Minibinder design against a Flavobacteriaceae DUF6515 family protein

This site asks a binder to handle exposed hydrocarbon and charges of both signs at once. Nonpolar side chains on strands and loops lie among acidic groups, beside an arginine-rich helix. Covering such a surface displaces water, so the binder has to fit the nonpolar parts while leaving the polar ones with partners or solvent.

The target is a DUF6515 family protein from Flavobacteriaceae, possibly a single domain of it: MKNLRIIYLFLFLVMFLTPTSTTEAQDSNSTTTVITKRKNRRIKRRKTRRKVRRTVRRVNRRNTRFNNLNTLPVGTRAVLFRNVNYYPVRGAYYISRNGIYVRRVPPVGFRVAAISGRPYRFSFRNRAYIYSSGLFYKEVDDSYELIEAPVGAIVPELPEETEEVLLQNITAYELYDILYEKTDEGYEVLGKLEDFE

The starting design is a 78-residue helical minibinder: MVREMLRRFLEETAEEEDPEEYFAALERLIEEARRRIEEEGGTEEDLVLLHQMRVIARIYGPEYMDVIAEHLEKLLER

Structure prediction before any mutation:
Amino acid sequence: MKNLRIIYLFLFLVMFLTPTSTTEAQDSNSTTTVITKRKNRRIKRRKTRRKVRRTVRRVNRRNTRFNNLNTLPVGTRAVLFRNVNYYPVRGAYYISRNGIYVRRVPPVGFRVAAISGRPYRFSFRNRAYIYSSGLFYKEVDDSYELIEAPVGAIVPELPEETEEVLLQNITAYELYDILYEKTDEGYEVLGKLEDFE
Amino acid sequence: MVREMLRRFLEETAEEEDPEEYFAALERLIEEARRRIEEEGGTEEDLVLLHQMRVIARIYGPEYMDVIAEHLEKLLER
């Protein structure tokens, strides 16, 4: 519940505040021309606001997006980072809360000795990356460091928890606040959701 | 390179009120940035900025001129 509805609502509210019209006081036009210009600007502003209110929509929103775990797979070891224990399970990370394990993406800079999901190694803009289950890593010494998704990178697949999003007239896919677009070669990173709200 | 091109675009279009002319100017900026990167090479920042300008233009289109301008200004503030 905590990671879905507030972003949606915030995006719509911010867009109501933006349009500014140039005043017509500097024109030497006739009265008829001035009245027509005011009407046309008001009509344009209403159209813009209505389209902005419909820019970002989720398709088939779920009641629960990430399932909690009552137990961990045998042999799961916590990775401590900034006083939080992260439990890697099948390419995702969980933290303990009230006797259950809840999905939590670690901060950028988090390191693990092994990636718990299927890795996809790729090169992009002369740098080597590893992608697994919606998360991006770089290799540092003998470990893997979580990084921000590289804008423009293409990955072969997205996890089941990915949600389809309509951004005006394009279809996009969102996971962990990253937007992707489907291409013939896979899913291309568009950027962070907040960069487009 | 692309950052300076974007800054100039925002200055030159600050008083543009016609969404179609604004969007056409944005498309020219994007194409010129692509061309210069291809011919002269570009930094990682240049490639990221070009990609994000393309995405903003594709998502919003000309009818969202004020929203486009807001997002492009945010790119310069990074």
């Amino acid at each position: 519940m905590k990671n879905l509805r507030i972003i949606y609502l915030f995006l719509f509210l911010v867009m109501f505040l933006t349009p500014t019209s140039t005043t017509e006081a500097q024109d030497s036009n006739s009265t008829t021309t001035v009245i027509t210009k005011r009407k046309n600007r008001r009509i344009k502003r209403r159209k813009t606001r209505r389209k902005v209110r419909r820019t970002v929509r989720r398709v088939n929103r779920r009641n629960t997006r990430f399932n909690n775990l009552n137990t961990l797979p045998v042999g799961t070891r916590a990775v401590l980072f900034r006083n939080v224990n992260y439990y890697p399970v099948r390419g995702a990370y969980y933290i303990s809360r009230n006797g259950i394990y809840v999905r939590r993406v670690p901060p950028v800079g988090f390191r693990v000795a092994a990636i718990s999901g299927r890795p996809y190694r790729f090169s992009f803009r002369n740098r080597a990356y590893i992608y697994s289950s919606g998360l991006f890593y770089k290799e540092v010494d003998d470990s893997y460091e979580l990084i921000e998704a590289p804008v423009g990178a293409i990955v072969p697949e997205l996890p089941e928890e990915t949600e389809e999003v309509l951004l005006q007239n394009i279809t996009a896919y969102e996971l962990y606040d990253i937007l992707y677009e489907k291409t013939d070669e896979g899913y291309e990173v568009l950027g962070k959701l907040e960069d487009f709200e | 390179m692309v950052r300076e091109m974007l800054r100039r675009f925002l200055e030159e279009t600050a008083e543009e009120e016609d969404p179609e002319e604004y969007f056409a100017a944005l498309e020219r900026l994007i194409e010129e940035a692509r061309r210069r990167i291809e011919e002269e090479g570009g930094t990682e920042e240049d490639l990221v900025l070009l990609h994000q300008m393309r995405v903003i233009a594709r998502i919003y289109g000309p009818e969202y001129m004020d929203v486009i301008a807001e997002h492009l200004e945010k790119l310069l503030e990074r």

All structures and binding outcomes here are computer predictions, not measurements. At the start, the binder's helix 3 makes most of the contacts, with some help from the following loop and helix 4. Each candidate is made from and compared with the reference, the best design up to that point. Substitutions always refer to the binder.

1. H51M/R58N alters two positions on helix 3. His51 packs against the target's Val151, Gly152 and Leu190 and hydrogen-bonds to Glu188, while Arg58 forms a salt bridge with the target's Glu181. The call for this pair is that predicted binding falls sharply. No reliable binding arrangement emerges. Methionine lacks histidine's polar ring and asparagine lacks arginine's charge and reach, so either could be responsible.

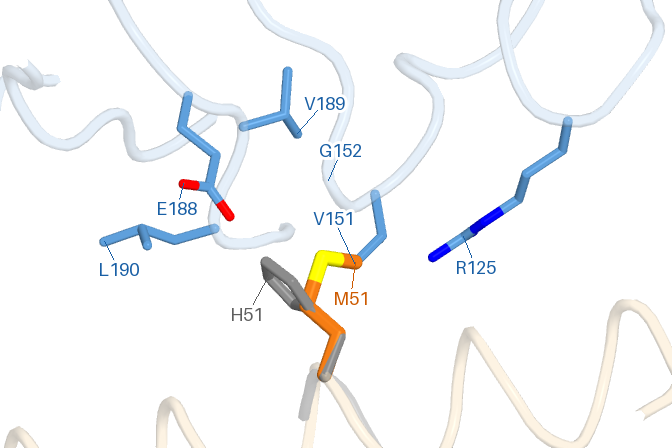
H51M near the target's Val151, Glu188 and Leu190, with the old side chain gray, the new one orange and target residues blue. In every panel, a dashed line is a polar contact in that particular model; the text counts only contacts that most of the models share.

2. E44W/I59K, also on helix 3, replaces Glu44, which pairs with the target's Arg127, and Ile59, which rests on the target's Leu167, Ile170 and Phe196. The predicted binding outlook is strongly negative. The binder cannot be placed with confidence. Removing a salt bridge and bringing a charge to a nonpolar patch are both plausible causes.

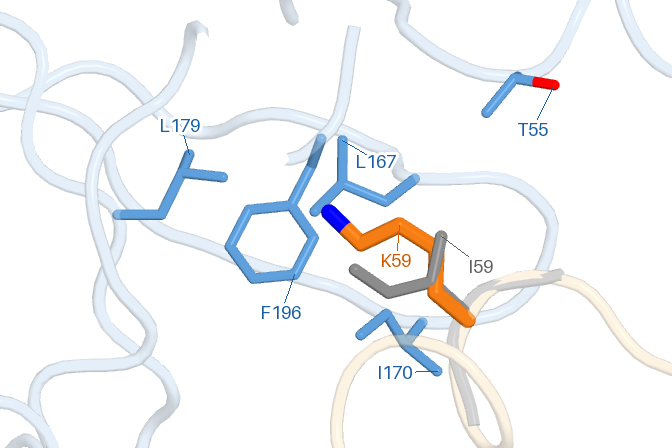
I59K beside the target's Leu167, Ile170 and Phe196.

3. I56L/Y60R changes two helix 3 neighbors of the target's Phe196: Ile56 packs against it, and Tyr60 hydrogen-bonds to its backbone. The pair leaves predicted affinity about as it is, and is not kept. Leu56 makes no consistent contact, but Arg60 preserves the backbone bond. The binder's His71 gains packing on Asp195 as His51 loses it on Leu190. Arginine, long and able to donate hydrogen bonds, seems an adequate stand-in for tyrosine here.

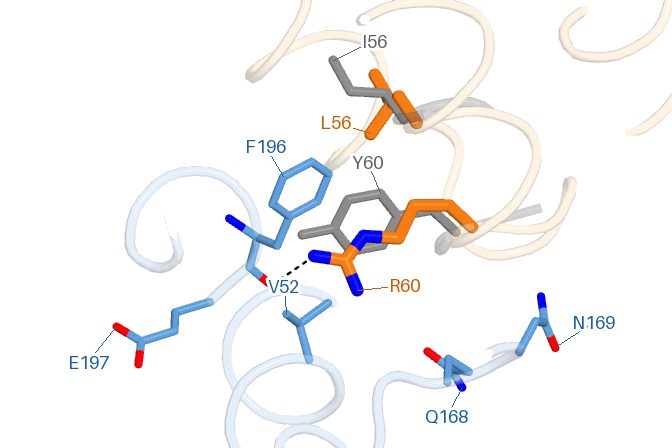
Y60R and I56L with the target's Gln168, Asn169 and Phe196.

4. I56L/I59K replaces both isoleucines that lie against the target's Phe196, of which Ile59 also touches Leu167 and Ile170. Set against the target, this variant shows a large predicted loss in affinity. No dependable complex forms. Since I56L is tolerated in candidate 3, suspicion falls on Lys59, whose charge would be costly to bury among nonpolar side chains.

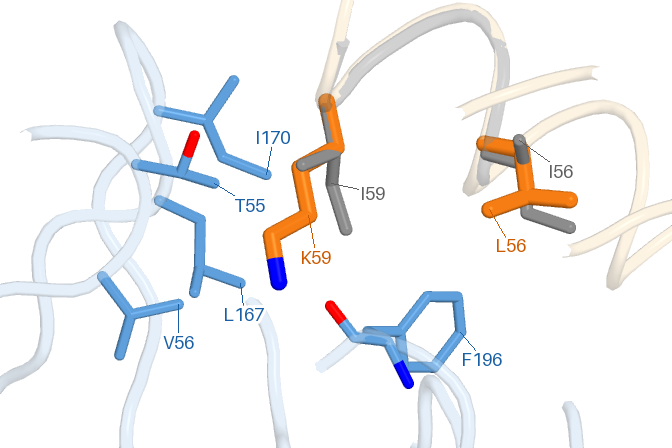
I59K and I56L near the target's Leu167, Ile170 and Phe196.

5. I59V trims a single carbon from the side chain facing the target's Leu167, Ile170 and Phe196. Here the call is that predicted binding goes up, and the candidate becomes the reference. Val59 keeps Leu167 and Phe196, gives up Ile170 and adds a backbone hydrogen bond with Asn169. The binder's Leu47 gains a backbone bond with Arg125, though Ile56, Tyr60 and His71 lose contacts with Phe196. A smaller side chain that is still nonpolar may let the helix settle closer to the target's loop.

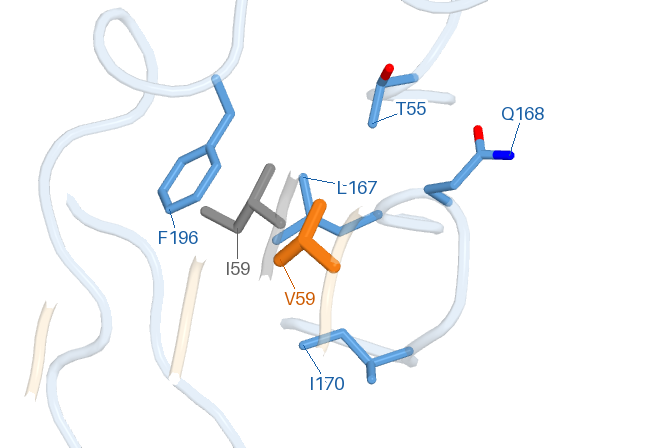
I59V with the target's Leu167, Ile170 and Phe196.

6. Q52Y/Y64V replaces Gln52, which has no lasting contact from helix 3, and the loop residue Tyr64, which lies against the target's Thr48, Lys51, Val52 and Gln168 and hydrogen-bonds to Gln168. The outlook for computed binding is strongly positive, and both substitutions enter the reference. The binder repositions, with Tyr52 covering the target's Val151, Gly191 and Asp195 and hydrogen-bonding to Asp195, and Val64 touching only the target's Val52. The binder's Val48 reaches Val151, Val59 regains Ile170, and His51 exchanges its Glu188 bond for one to the Leu190 backbone. A ring with a hydroxyl suits this mixed surface, although the smaller residue 64 may share the credit.

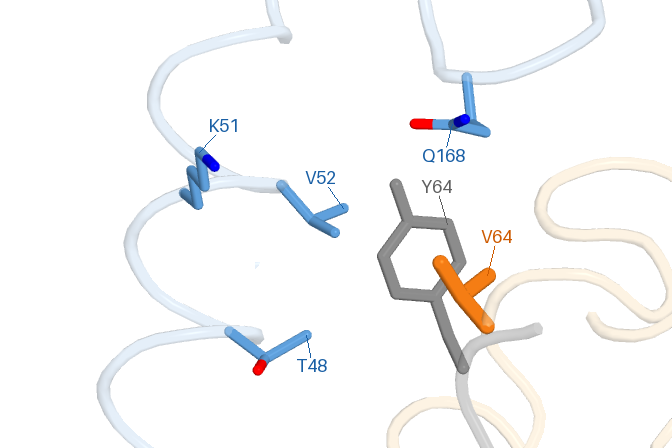
Y64V beside the target's Thr48, Lys51, Val52 and Gln168.

7. R58W puts tryptophan in place of the helix 3 arginine that pairs with the target's Glu181. This substitution greatly weakens predicted affinity. The binder finds no convincing placement. As a lone change, it shows that position 58 matters, probably because a bulky neutral ring cannot replace a flexible cation beside a carboxylate.

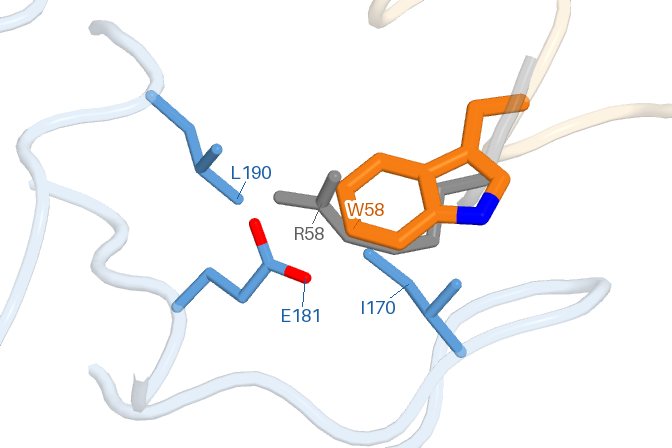
R58W near the target's Ile170, Glu181 and Leu190.

8. Y60I/K74D spans helices 3 and 4. In the current reference, Tyr60 packs on the target's Val52, makes a backbone hydrogen bond with Asn169 and again bonds to the Phe196 backbone, while Lys74 only grazes the target's Glu197. The variant comes out with a steep loss in computed affinity. The binder shifts, and Ile60 retains only the Asn169 bond. Asp74, Glu73 and Glu77 form salt bridges with the target's Arg49, Arg45 and Arg42, respectively. These apparently cannot offset the altered fit or the loss of tyrosine's contacts.

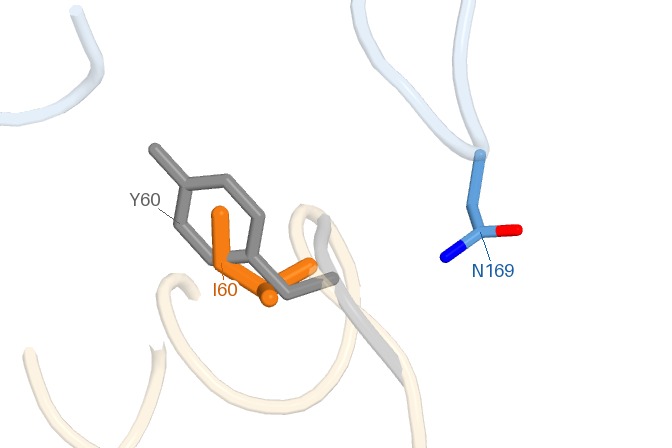
Y60I next to the target's Asn169.

9. Y52M/Y60V removes both helix 3 tyrosines. Tyr52 contacts the target's Val151, Gly191 and Asp195, and Tyr60 its Val52, Asn169 and Phe196. The call is a steep drop in predicted binding. No trustworthy arrangement is found. Neither replacement offers a ring or a hydroxyl, a likely cost that cannot be divided between the positions.

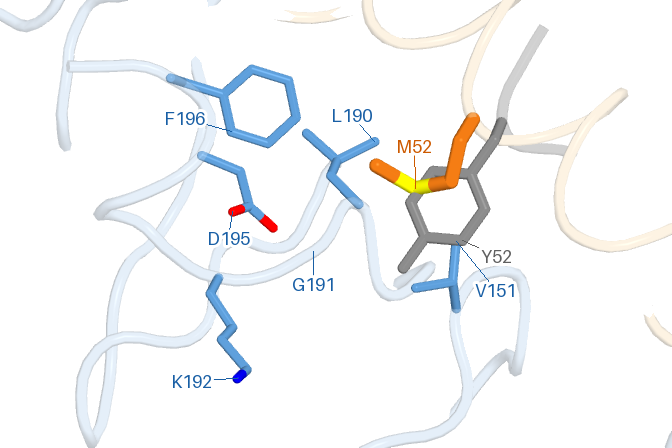
Y52M with the target's Val151, Gly191, Asp195 and Phe196.

10. L47R/Y52R places arginines on helix 3, where Leu47 leans on the target's Arg125 and Tyr52 spans its Val151, Gly191 and Asp195. The predicted outlook for binding is very unfavorable. In a shifted complex, Arg47 still touches Arg125, and Arg52 keeps only Asp195, now through a salt bridge. The binder's His51 loses packing on Leu190, and Tyr60 trades the target's Val52 and Phe196 for Thr55. An ion pair may be a poor exchange for the ring's packing, and Arg47 may also be repelled by Arg125.

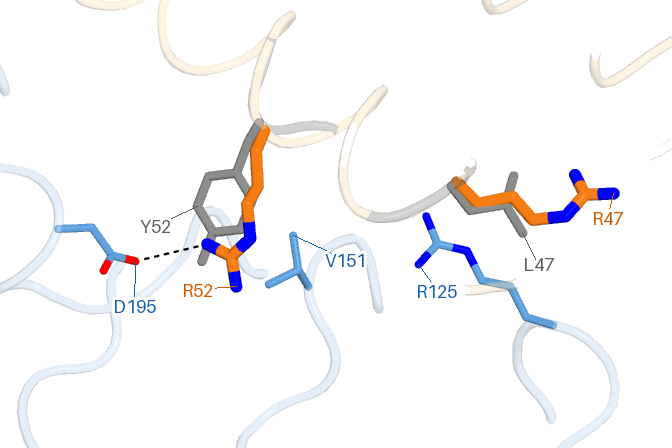
Y52R and L47R with the target's Arg125, Val151 and Asp195.

11. V48W enlarges the helix 3 valine that sits against the target's Val151. The change weakens predicted affinity. Trp48 touches the same residue and gains no other partner, while the binder moves. The extra bulk probably disturbs the seating of the helix.

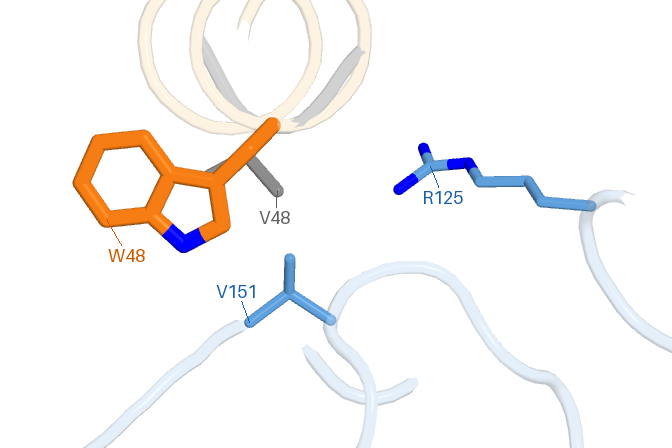
V48W near the target's Arg125 and Val151.

12. G61L/E70L replaces the loop residue Gly61, which just brushes the target's Asn169, and Glu70 of helix 4, which packs and forms a salt bridge with the target's Arg49. Modelled against the target, the variant suffers a large loss in affinity. Leu61 gains nothing, and Leu70 meets the target's Thr48 as the binder shifts. Tyr60 moves from the target's Val52 to Thr55, and the binder's Asp66 leaves Arg45. Losing an acid beside the basic helix could be the cause, as could losing glycine's flexibility in the loop.

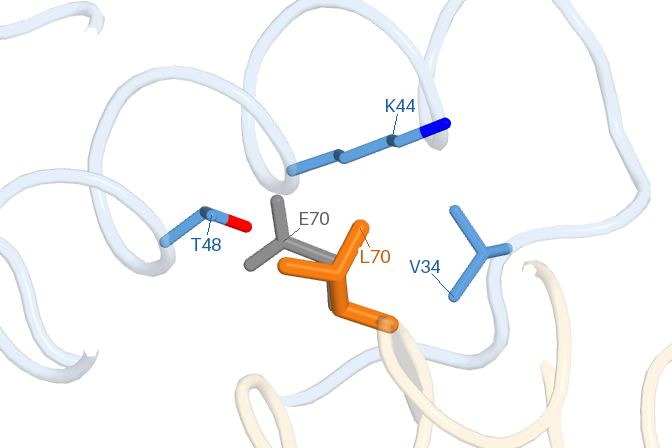
E70L with the target's Val34, Lys44 and Thr48.

13. E44Q/Y60L changes Glu44, the salt-bridge partner of the target's Arg127, and Tyr60, which contacts the target's Val52, Asn169 and Phe196. The call on this pair is that computed binding is far down. The binder is displaced, with Gln44 simply resting on Arg127 and Leu60 only skimming its neighbors. The lost charge may count, but it is suggestive that isoleucine, valine and leucine at position 60 all occur in losing pairs, whereas arginine, a hydrogen-bond donor, is tolerated.

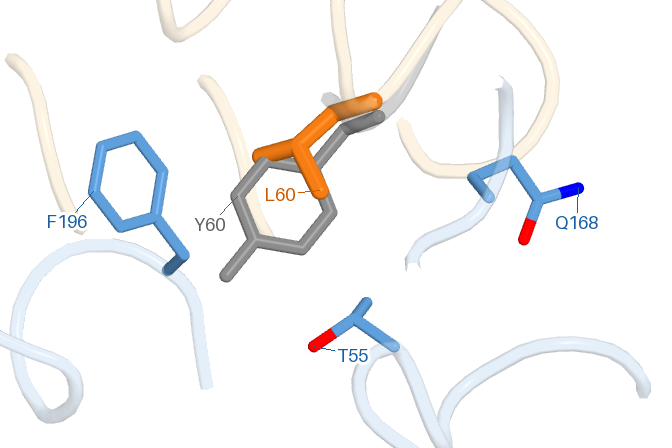
Y60L near the target's Thr55, Gln168 and Phe196.

14. V59W replaces the valine that packs on the target's Leu167, Ile170 and Phe196 and shares a backbone-to-backbone hydrogen bond with Asn169. The expected binding outlook is sharply negative. Trp59 keeps Leu167 and Phe196 but loses Ile170 and the Asn169 bond. The binder shifts, and its His51 no longer bonds to the Leu190 backbone. Since valine also outperforms isoleucine, this patch appears to leave room for only a small side chain.

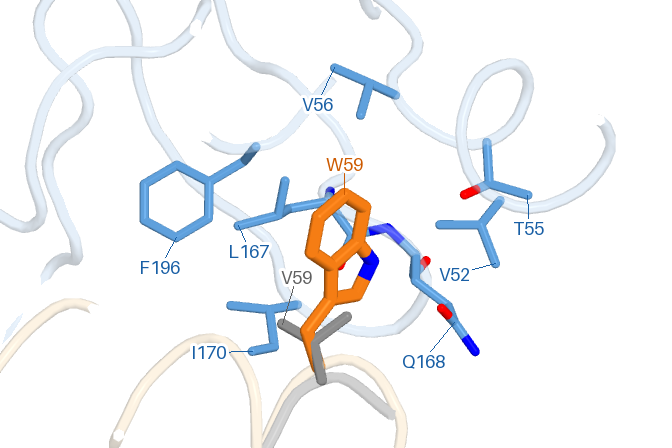
V59W among the target's Leu167, Gln168, Ile170 and Phe196.

15. V64A/K74R shortens the loop valine that touches the target's Val52 and replaces the helix 4 lysine that is barely within reach of the target's Glu197. The pair improves predicted affinity and becomes the reference. The binder adjusts, leaving Ala64 without a regular contact, while Arg74 hydrogen-bonds to the Glu197 backbone despite lying near the target's like-charged Arg53. The binder's Glu63 gains a bond to Asn169, Tyr60 leaves the target's Val52, and Glu70 loses its Arg49 salt bridge. The new hydrogen bonds may outweigh the losses, but neither substitution is tested alone.

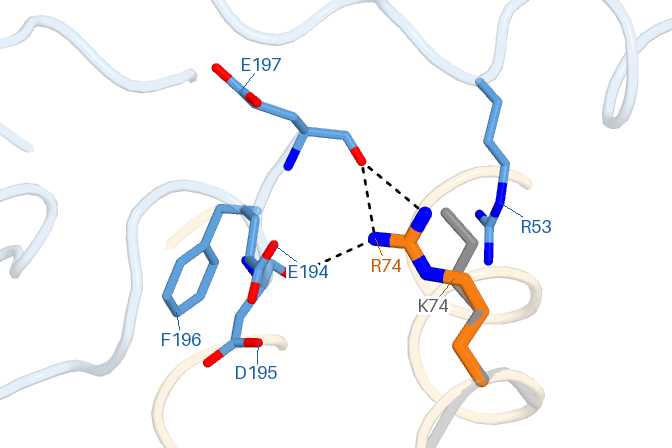
K74R with the target's Arg53, Phe196 and Glu197.

16. A14R/L47E introduces charges at the loop residue Ala14, marginally in contact with the target's Arg46, and at Leu47, which packs on the target's Arg125. The variant shows essentially no change in predicted affinity, so the reference stands. Arg14 finds no stable partner, and Glu47 packs on Arg125 without forming a salt bridge. The binder moves a few contacts around: His51 bonds to the Val189 backbone, and Glu63 trades Asn169 for the target's Thr48. These positions seem fairly permissive, unless their effects cancel.

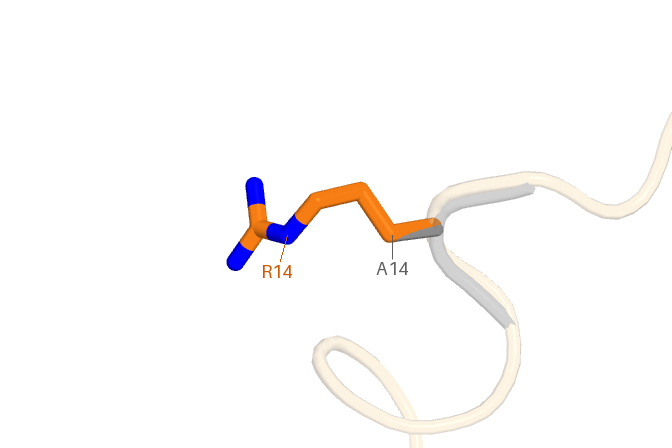
A14R, with no target residue close enough to be drawn.

17. Y52K/R58S replaces Tyr52, now packed on the target's Val151, Gly191, Asp195 and Phe196 and hydrogen-bonded to Asp195, and Arg58, the partner of the target's Glu181. The call is that modelled binding falls heavily. Lys52 holds no contact, and Ser58 scarcely reaches Glu181. As the binder shifts, its Val48 leaves Val151, His51 swaps Leu190 for Gly152 and Glu188, and Arg54 pairs with Glu188. The likely cause is the loss of the ring, the Glu181 salt bridge or both.

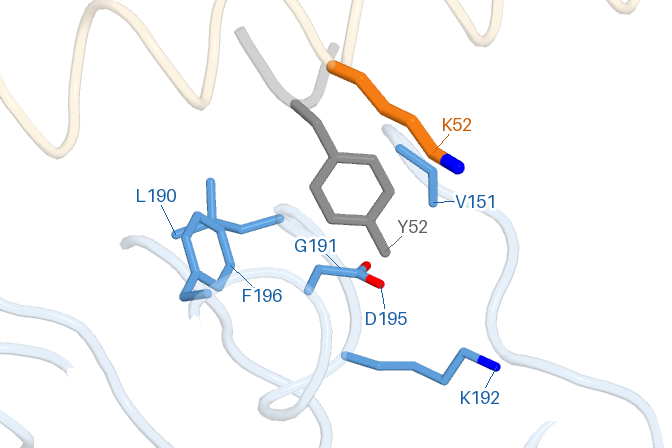
Y52K near the target's Val151, Gly191, Asp195 and Phe196.

18. V48L modestly lengthens the helix 3 side chain resting on the target's Val151. The predicted binding outlook is negative. Leu48 keeps that contact, but the binder moves. Tyr52 loses packing on Asp195, Glu63 loses its Asn169 bond, and Tyr60 trades Gln168 for the target's Val52. Together with V48W, this suggests that added bulk here nudges neighboring contacts out of place.

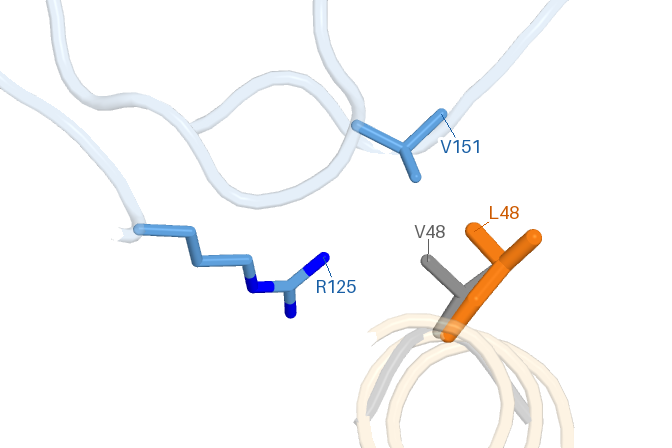
V48L beside the target's Arg125 and Val151.

The best design overall is candidate 15, which differs from the start by Q52Y/I59V/Y64A/K74R. Its interface is modelled with confidence, and its predicted binding is far better than that of the starting design.

Final sequence: MVREMLRRFLEETAEEEDPEEYFAALERLIEEARRRIEEEGGTEEDLVLLHYMRVIARVYGPEAMDVIAEHLERLLER

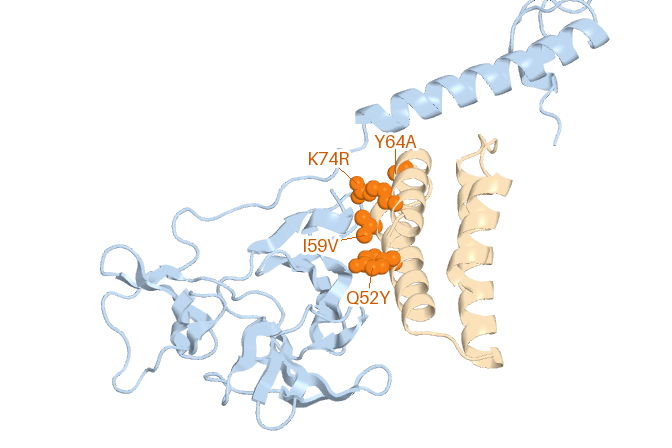
The final complex, with the target pale blue, the binder pale orange and side chains that differ from the start as orange spheres.

The predictions favor a binder whose helix 3 lies closely along the target's nonpolar residues. Single substitutions give the firmest guidance: a small nonpolar side chain at 59 against Leu167, Ile170 and Phe196, a compact valine at 48 against Val151, and arginine at 58 facing Glu181. Paired substitutions support tyrosine at 52, packing and bonding to Asp195, and a long hydrogen-bond donor at 60 for the Phe196 backbone. The binder's His51 and Val55 complete this face over the target's Leu190.

Around that core, the favored design has a small residue at 64, arginine at 74 reaching the Glu197 backbone, and the binder's Glu15 and Glu70 paired with the target's Arg42 and Arg53. The predictions argue against extra bulk at 48 or 59 and, less directly, against lysine at 59, aliphatic residues at 60, and giving up the ring at 52 or the charge at 58. New salt bridges do not appear to make up for a poorly seated helix.